# Tuning a nanobody against a DUF721 domain-containing protein

A tyrosine on a β-strand marked this site on the target, a DUF721 domain-containing protein from Actinomycetota, and the starting nanobody surrounded it with framework side chains. All structures and binding effects described here were computed rather than measured.

Target sequence: MESKYPTKINAEKNDLGINFSKSKKIDSYFSKNKYKWSDEISVGPVLNNTSVIYTESSRVKNLIELEEQKILIDIEKKAGVKLISIDVQILNNQQ

Starting nanobody: QVQLVESGGGMVQPGGSLRLSCAASGFSLINYYSSWVRRAPGKGPEWVSTINGRTGETSYADSVKGRFTISRDNAKNTLYLQMNSLKPEDTALYYCATHDIENPGSLTHWGQGTQVTVSS

Computed backbone of the complex, before any changes:
Amino acid sequence: MESKYPTKINAEKNDLGINFSKSKKIDSYFSKNKYKWSDEISVGPVLNNTSVIYTESSRVKNLIELEEQKILIDIEKKAGVKLISIDVQILNNQQ
Amino acid sequence: QVQLVESGGGMVQPGGSLRLSCAASGFSLINYYSSWVRRAPGKGPEWVSTINGRTGETSYADSVKGRFTISRDNAKNTLYLQMNSLKPEDTALYYCATHDIENPGSLTHWGQGTQVTVSS
């Protein structure tokens, strides 16, 4: 039983919307806590406690998704922001 | 089925203005967060702005705040981006994208983009 399904629904009803304060804290977190892929992402909005992250790389998307729970825990510990998930969006690569 | 079509791009001098449109079909924008995301030549995607289709709440990247205004018309099912005081660094392919308000981590819809070129 995944705990985030019931928590996500309840949290989203009480915290629906675009959270500007959380978005700025997430951006600052990634600036201060470098991952190997940190230079390959752009931090987008926080929507209903989901952090949207943009990248050109399916490899980076896969790495973030693999590490998602660890990243969520680290963000809460170091930035004080509790997120439900990370939504990684690939915009097709155009070099 | 589901489609987003951007338009309104073009060439403009610095200081100029453009208004982008994103027409949605196959779904209603009122149920989605709608975003503008841009990609400059040789660079990765950059989030520009987001609007909540249900409430009209907006947010902007610091680089465009005060110059760009996102809006939507739920009756016309169309998203807009009014861009004023354009700078060369605003040159990019502009995409609209949507996220389901109830499930923002699920499938996102993307358009094909419209080109904005700001040059002197």

Numbering runs sequentially along each chain, without an antibody scheme. Binder V37, P45, W47 and W110 lay against that tyrosine, target Y54, while binder R39 formed a salt bridge with target E56. Each candidate was made from, and compared with, the best design so far, called the template.

## 1. S35L+T50S

Binder S35 in CDR1 grazed target Y54, and T50 in CDR2 rested against target I18. The pair was predicted to diminish binding sharply, and the model could no longer place the nanobody reliably. Leucine may have crowded the tyrosine, or serine may have lacked a useful methyl group, but no contacts were available to tell.

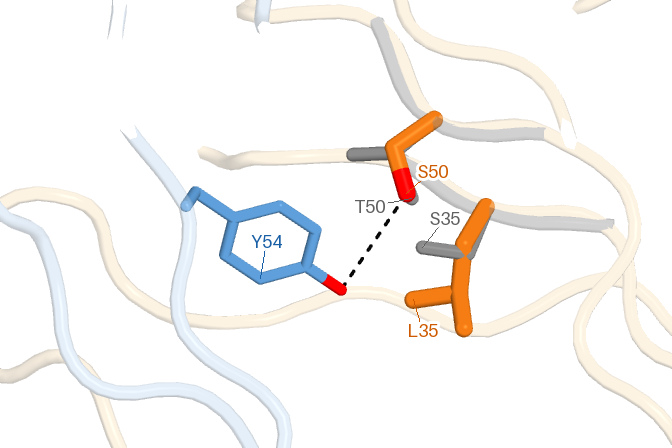
T50S and S35L near target Y54, with the old binder laid onto the new pose, old side chains gray, new ones orange and target residues blue. The close-ups each come from a single predicted structure, whose polar contacts are dashed; the description keeps to bonds found in a majority of the models.

## 2. Y33A+T58A

In CDR1, binder Y33 touched target I18 and L47 and hydrogen-bonded to target N48; T58 in CDR2 only brushed I18. The predicted effect was positive, and this became the template.

A33 still reached I18 and L47, while A58 grazed target F20. The pose shifted, bringing binder N52 against target L16 and I18 and into a hydrogen bond with the target D15 backbone. Removing the ring may have let CDR2 settle closer, though neither substitution was tested alone.

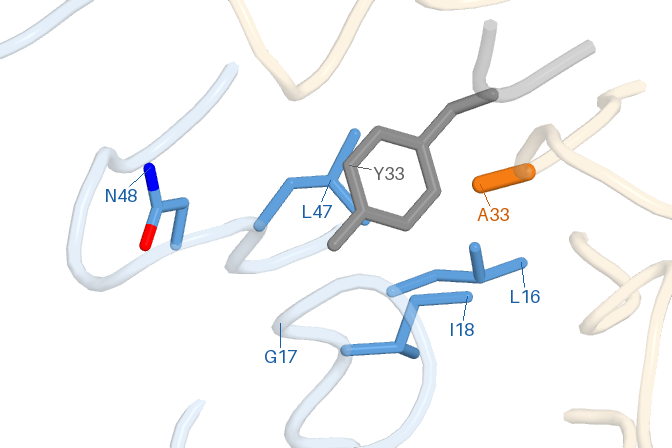
Y33A with target L16, I18, L47 and N48.

## 3. E57I+T108Y

Binder E57 in CDR2 lay against target F20, and T108 in CDR3 hydrogen-bonded to target Q89. This candidate was far inferior by the score.

I57 met target D15 instead of F20. Y108 leaned on Q89 and hydrogen-bonded to target Y54. Leaving F20 or accommodating the larger ring could have cost more than that bond returned.

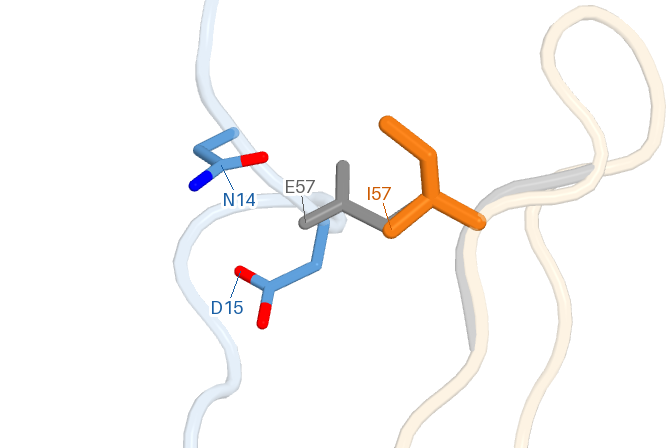
E57I near target N14 and D15, with the old binder laid onto the new pose.

## 4. R54T+P104A

Binder R54 in CDR2 contacted target L16, while P104 in CDR3 skimmed target T50. By the model, the result was more likely to bind, and both substitutions were carried forward.

Neither new residue held a steady contact. Binder W47 also lost target P45, and binder N52 lost its bond to target D15, so the contacts did not explain the gain.

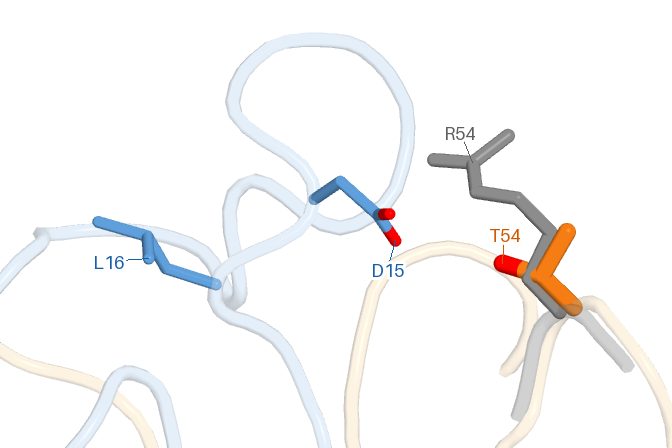
R54T beside target D15 and L16.

## 5. N52H+S59M

Within CDR2, binder N52 touched target I18 and S59 touched target F20. Predicted binding was essentially unchanged, so the template stayed.

In a shifted pose, H52 met target G17, and M59 spread across target I18, F20, S23 and P45. Binder T50 traded F20 for I18, which binder A33 lost. The gains and losses may simply have cancelled.

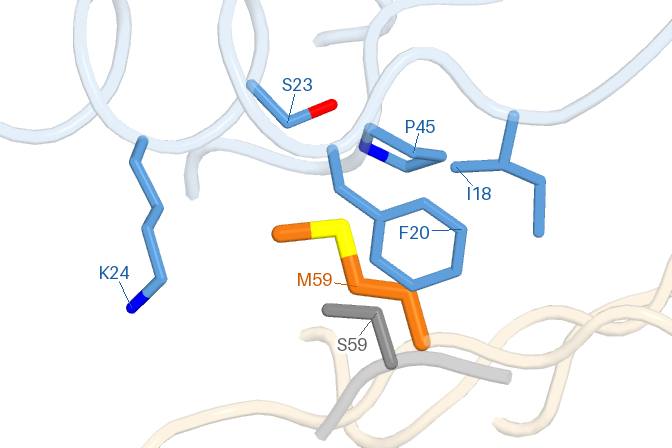
S59M among target I18, F20, S23 and P45.

## 6. T50W+T108S

Binder T50 sat against target F20 and P45, and binder T108 against target Q89. The predicted effect was strongly negative, with no dependable arrangement of the complex. An indole was plausibly too large for the threonine's space, although a cost from T108S could not be excluded.

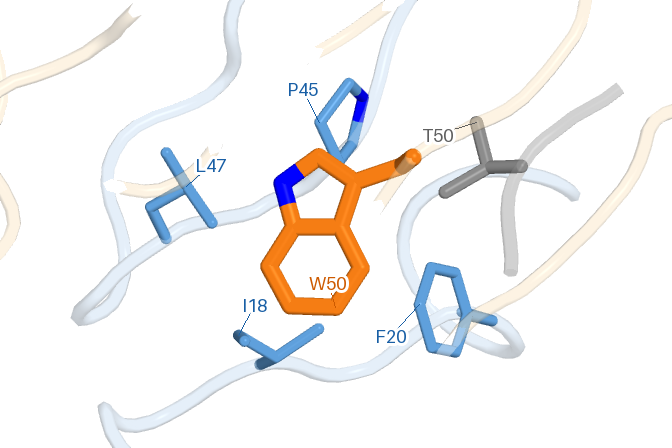
T50W with target I18, F20, P45 and L47.

## 7. E57Y+I101W

Binder E57 contacted target F20, whereas I101 in CDR3 had no regular partner. The candidate was much less likely to bind, by the model.

Y57 moved to target K13 and L16, and W101 reached target Y5, P6 and L47. As the pose changed, binder A33, P45 and T50 lost target I18, E56 and F20, respectively. The large rings seemed to find new surface at the expense of the established fit.

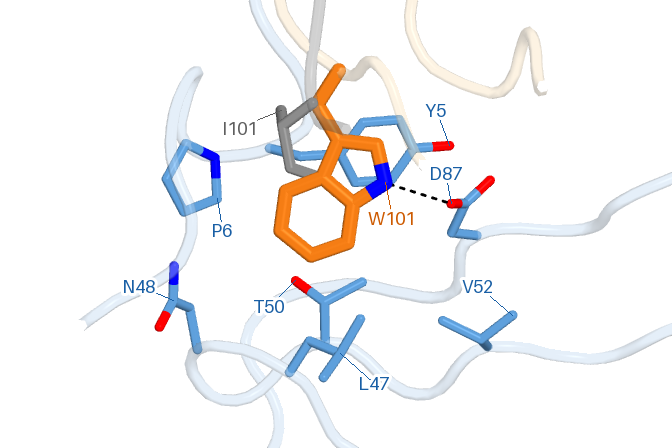
I101W with target Y5, P6, L47 and N48.

## 8. N52W+D100S

Binder N52 rested on target I18, and D100 in CDR3 made no lasting contact. These substitutions were predicted to diminish binding greatly.

Neither new side chain engaged the target steadily. The nanobody shifted, separating its A33 from I18 and its T50 and E57 from target F20. Tryptophan's bulk may have pushed CDR2 off this hydrophobic patch.

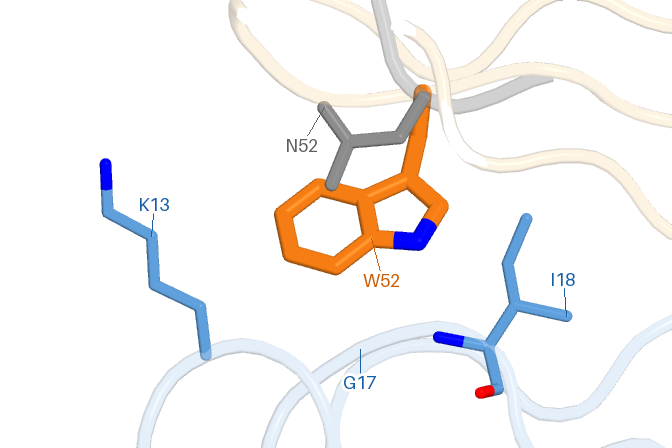
N52W near target K13, G17 and I18, with the old binder laid onto the new pose.

## 9. G53P+H99Y+S106L

Binder H99 in CDR3 touched target L47; G53 in CDR2 and S106 in CDR3 had no stable partners. Together the substitutions were predicted to boost binding, and all three entered the template.

P53 lay against target L16 and I18, and L106 against target L47 and D87. Y99 covered target P45, L47 and V52 and hydrogen-bonded to target Y54. In the adjusted pose, binder I101 gained target L16 and N48, and binder W110 bonded to target Q89. Burying more nonpolar surface probably helped, and proline may have steadied CDR2, but the credit could not be divided.

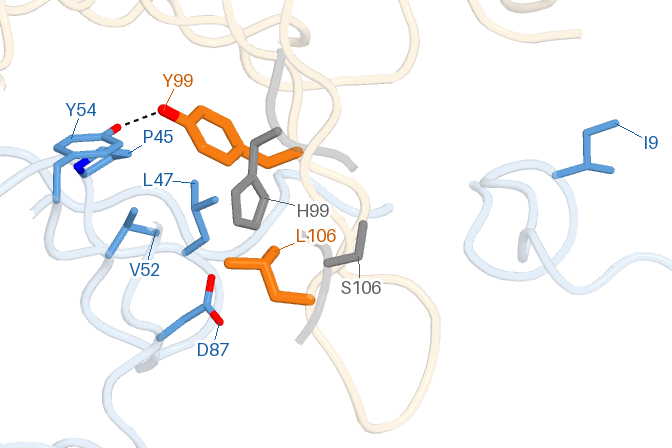
H99Y and S106L with target P45, L47, V52, Y54 and D87.

## 10. D100E+T108V

Binder D100 still lacked a steady partner, and binder T108 touched target Q89. The candidate was level with the template by the score and was not kept.

The longer E100 reached target I9, while V108 retained Q89. Valine resembles threonine in shape, which suggested that the hydroxyl mattered little here.

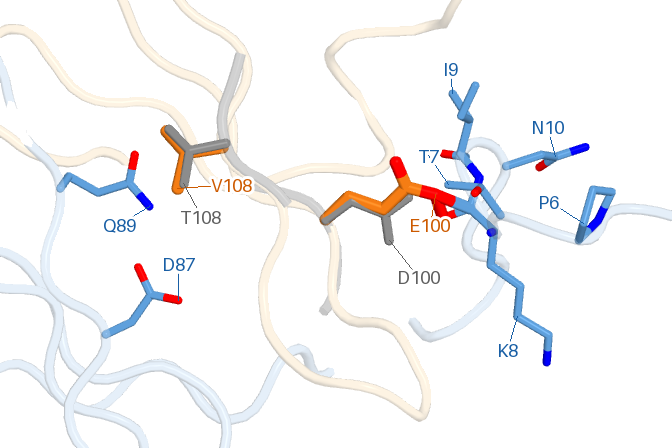
D100E and T108V with target I9, D87 and Q89.

## 11. Y32N+D100S

Binder Y32 in CDR1 had a glancing contact with target L16, and binder D100 had no consistent one. The predicted effect was neutral, leaving the template in place.

Neither replacement held on to the target. Tolerance of D100S here pointed to N52W as the likelier problem in candidate 8, although the templates differed.

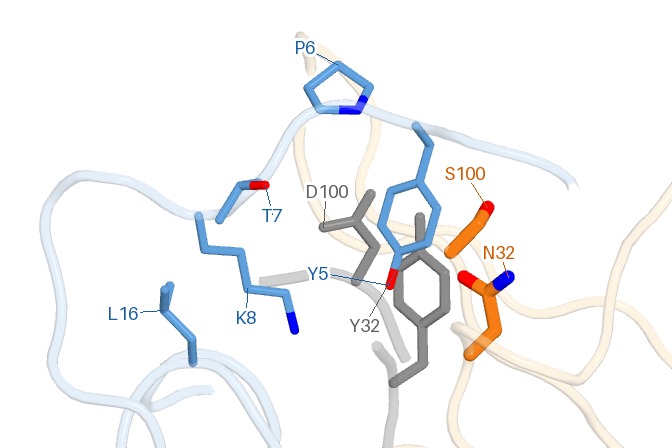
Y32N and D100S with target Y5, P6, K8 and L16.

## 12. E57D+L106V

Binder E57 lay on target F20, and binder L106 on target L47 and D87. Shortening both had a large negative predicted effect.

D57 scarcely reached F20, V106 met target T50 in place of its former partners, and binder W110 lost its bond to target Q89. Because charge and hydrophobic character were preserved, reach probably mattered at one or both positions.

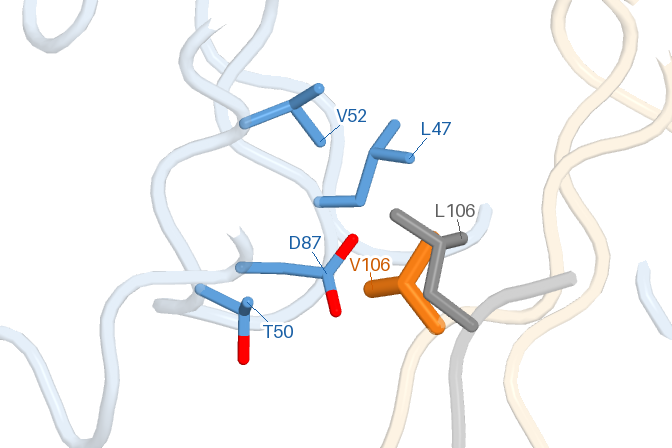
L106V among target L47, T50, V52 and D87.

## 13. N31R+I101Q

Binder N31 in CDR1 brushed target L16, while binder I101 contacted target L16 and N48. By the score, this pair was greatly inferior.

R31 found no steady partner and Q101 kept only L16, although binder R39 gained packing against target N93. A polar amide may have suited the leucine poorly, but these modest changes did not fully explain so large a drop.

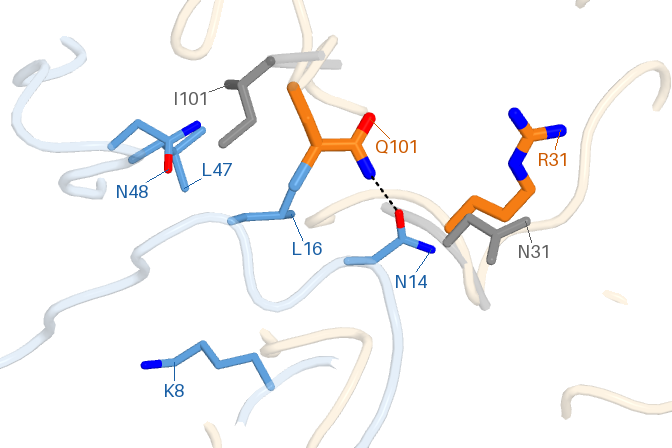
I101Q and N31R with target N14, L16, L47 and N48.

## 14. I101L+N103R

In CDR3, binder I101 spanned target L16 and N48, and N103 had no persistent contact. The model made this candidate less likely to bind.

L101 kept N48 but lost L16, and R103 remained unengaged. Isoleucine's branching may have been what allowed both contacts, though the added charge could also have contributed.

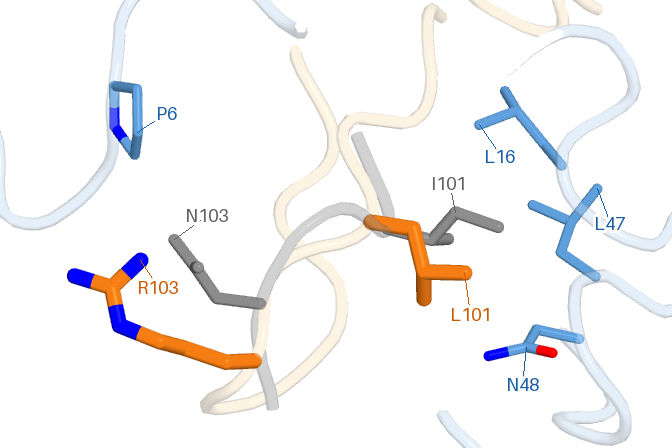
I101L and N103R near target P6, L16, L47 and N48.

## 15. P53G+A58T+Y99Q

Binder P53 touched target L16 and I18, and binder A58 grazed target F20. Binder Y99 covered target P45, L47 and V52 and bonded to target Y54. The combination was predicted to diminish binding severely.

G53 and T58 made no steady contacts, while Q99 kept L47 and hydrogen-bonded to target D87. The pose moved, giving binder D62 a salt bridge to target K24, but binder R39 lost its packing with target N92 and bond to N93, and binder T50 lost F20. The new polar contacts apparently could not make up for the disturbed fit.

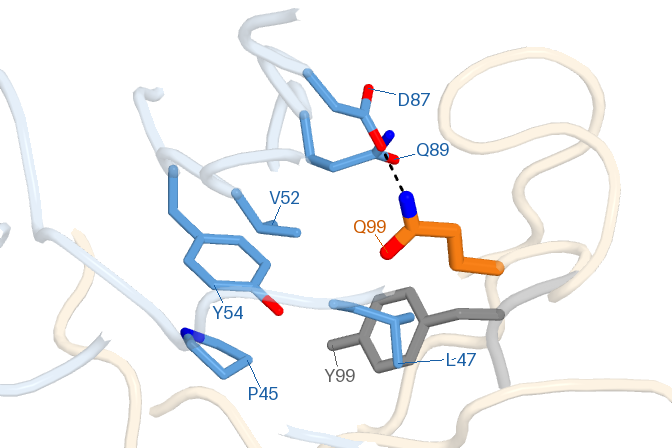
Y99Q with target P45, L47, V52, Y54 and D87.

## 16. E102Y+H109Y

Neither E102 nor H109, both in the binder's CDR3, engaged the target consistently. The candidate was about as likely to bind as the template, by the model, and was not adopted.

Y102 reached target P6 and L16, Y109 found no partner, and binder I101 lost target N48. Any benefit from the added ring may have been offset by that loss.

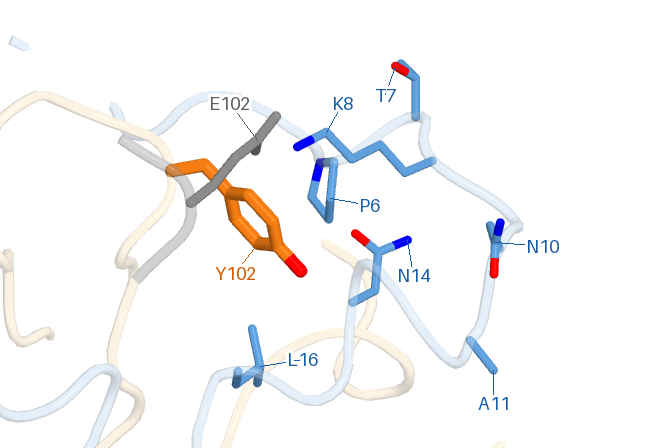
E102Y near target P6, N14 and L16.

## 17. N31D+E102S

Binder N31 lightly touched target L16, and binder E102 had no fixed partner. Predicted binding held about steady, and the template was retained.

D31 met target I9, S102 stayed unengaged, and binder W110 lost its hydrogen bond to target Q89. Losing that bond was therefore unlikely to explain candidate 12 by itself.

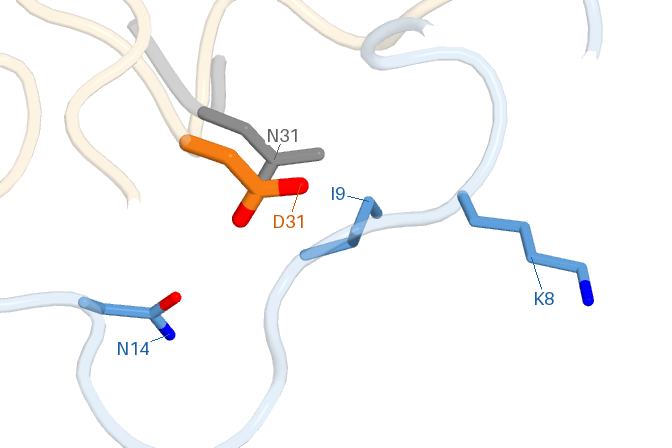
N31D beside target K8, I9 and N14.

## 18. Y99L+E102Q

Binder Y99 lay across target P45, L47 and V52 and bonded to target Y54, while binder E102 made no regular contact. The score showed no real difference, so the template stood.

L99 retained only L47, and Q102 gained nothing. Tyrosine's extra contacts thus appeared dispensable with a leucine on L47. Candidate 15 may instead have suffered from glutamine's polarity or from its other substitutions.

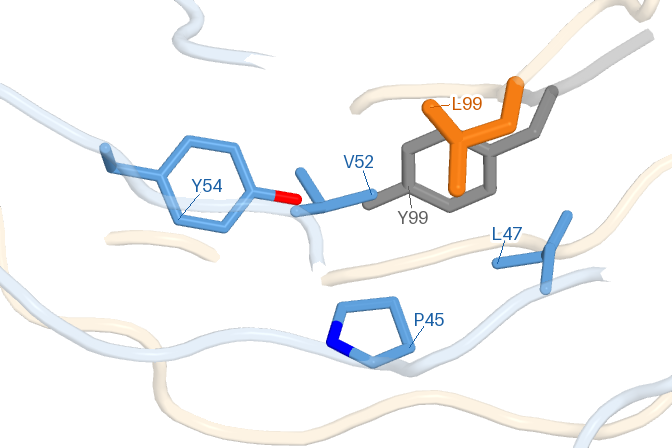
Y99L with target P45, L47, V52 and Y54.

## The resulting design

Candidate 9 was the best overall and far superior to the start by the score. It carried Y33A+G53P+R54T+T58A+H99Y+P104A+S106L, and its interface was predicted with confidence.

Final sequence: QVQLVESGGGMVQPGGSLRLSCAASGFSLINYASSWVRRAPGKGPEWVSTINPTTGEASYADSVKGRFTISRDNAKNTLYLQMNSLKPEDTALYYCATYDIENAGLLTHWGQGTQVTVSS

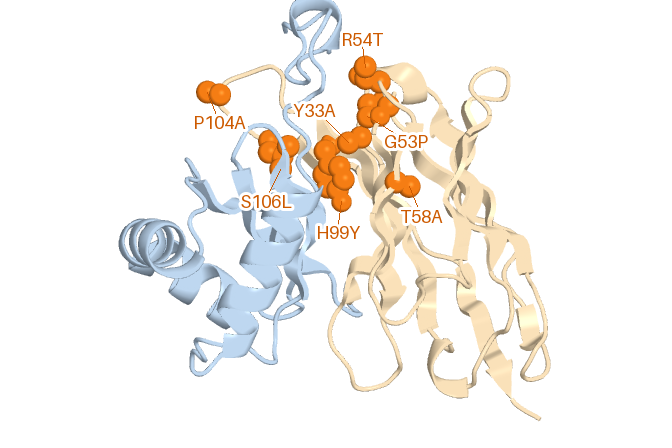
The whole final complex, with the target pale blue, the binder pale orange and side chains that differ from the start as orange spheres.

## What this target wanted from a binder

The predictions favored a hydrophobic framework face supported by closely fitted loops. Binder V37, P45, W47, Y95 and W110 covered the region around target Y54 and L91, and binder R39 paired with target E56. These positions were never varied, so their importance was inferred from contacts alone.

Against target L16, I18 and F20, the favored binder residues were mostly compact: A33, T50, N52 and P53, with E57 long enough to reach F20. Around target L47 and N48, the model favored tyrosine or leucine at binder position 99, isoleucine at 101 and leucine at 106. Threonine or valine served at binder position 108, opposite target Q89.

The predictions argued against tryptophan at binder position 50 or 52, shortening L106, and every tested replacement of E57 or I101, though each came with another substitution. Reaching toward the target's N-terminal segment brought no predicted gain. Overall, the model favored side chains that filled the space around target I18 and L47 while leaving CDR2 seated on target F20.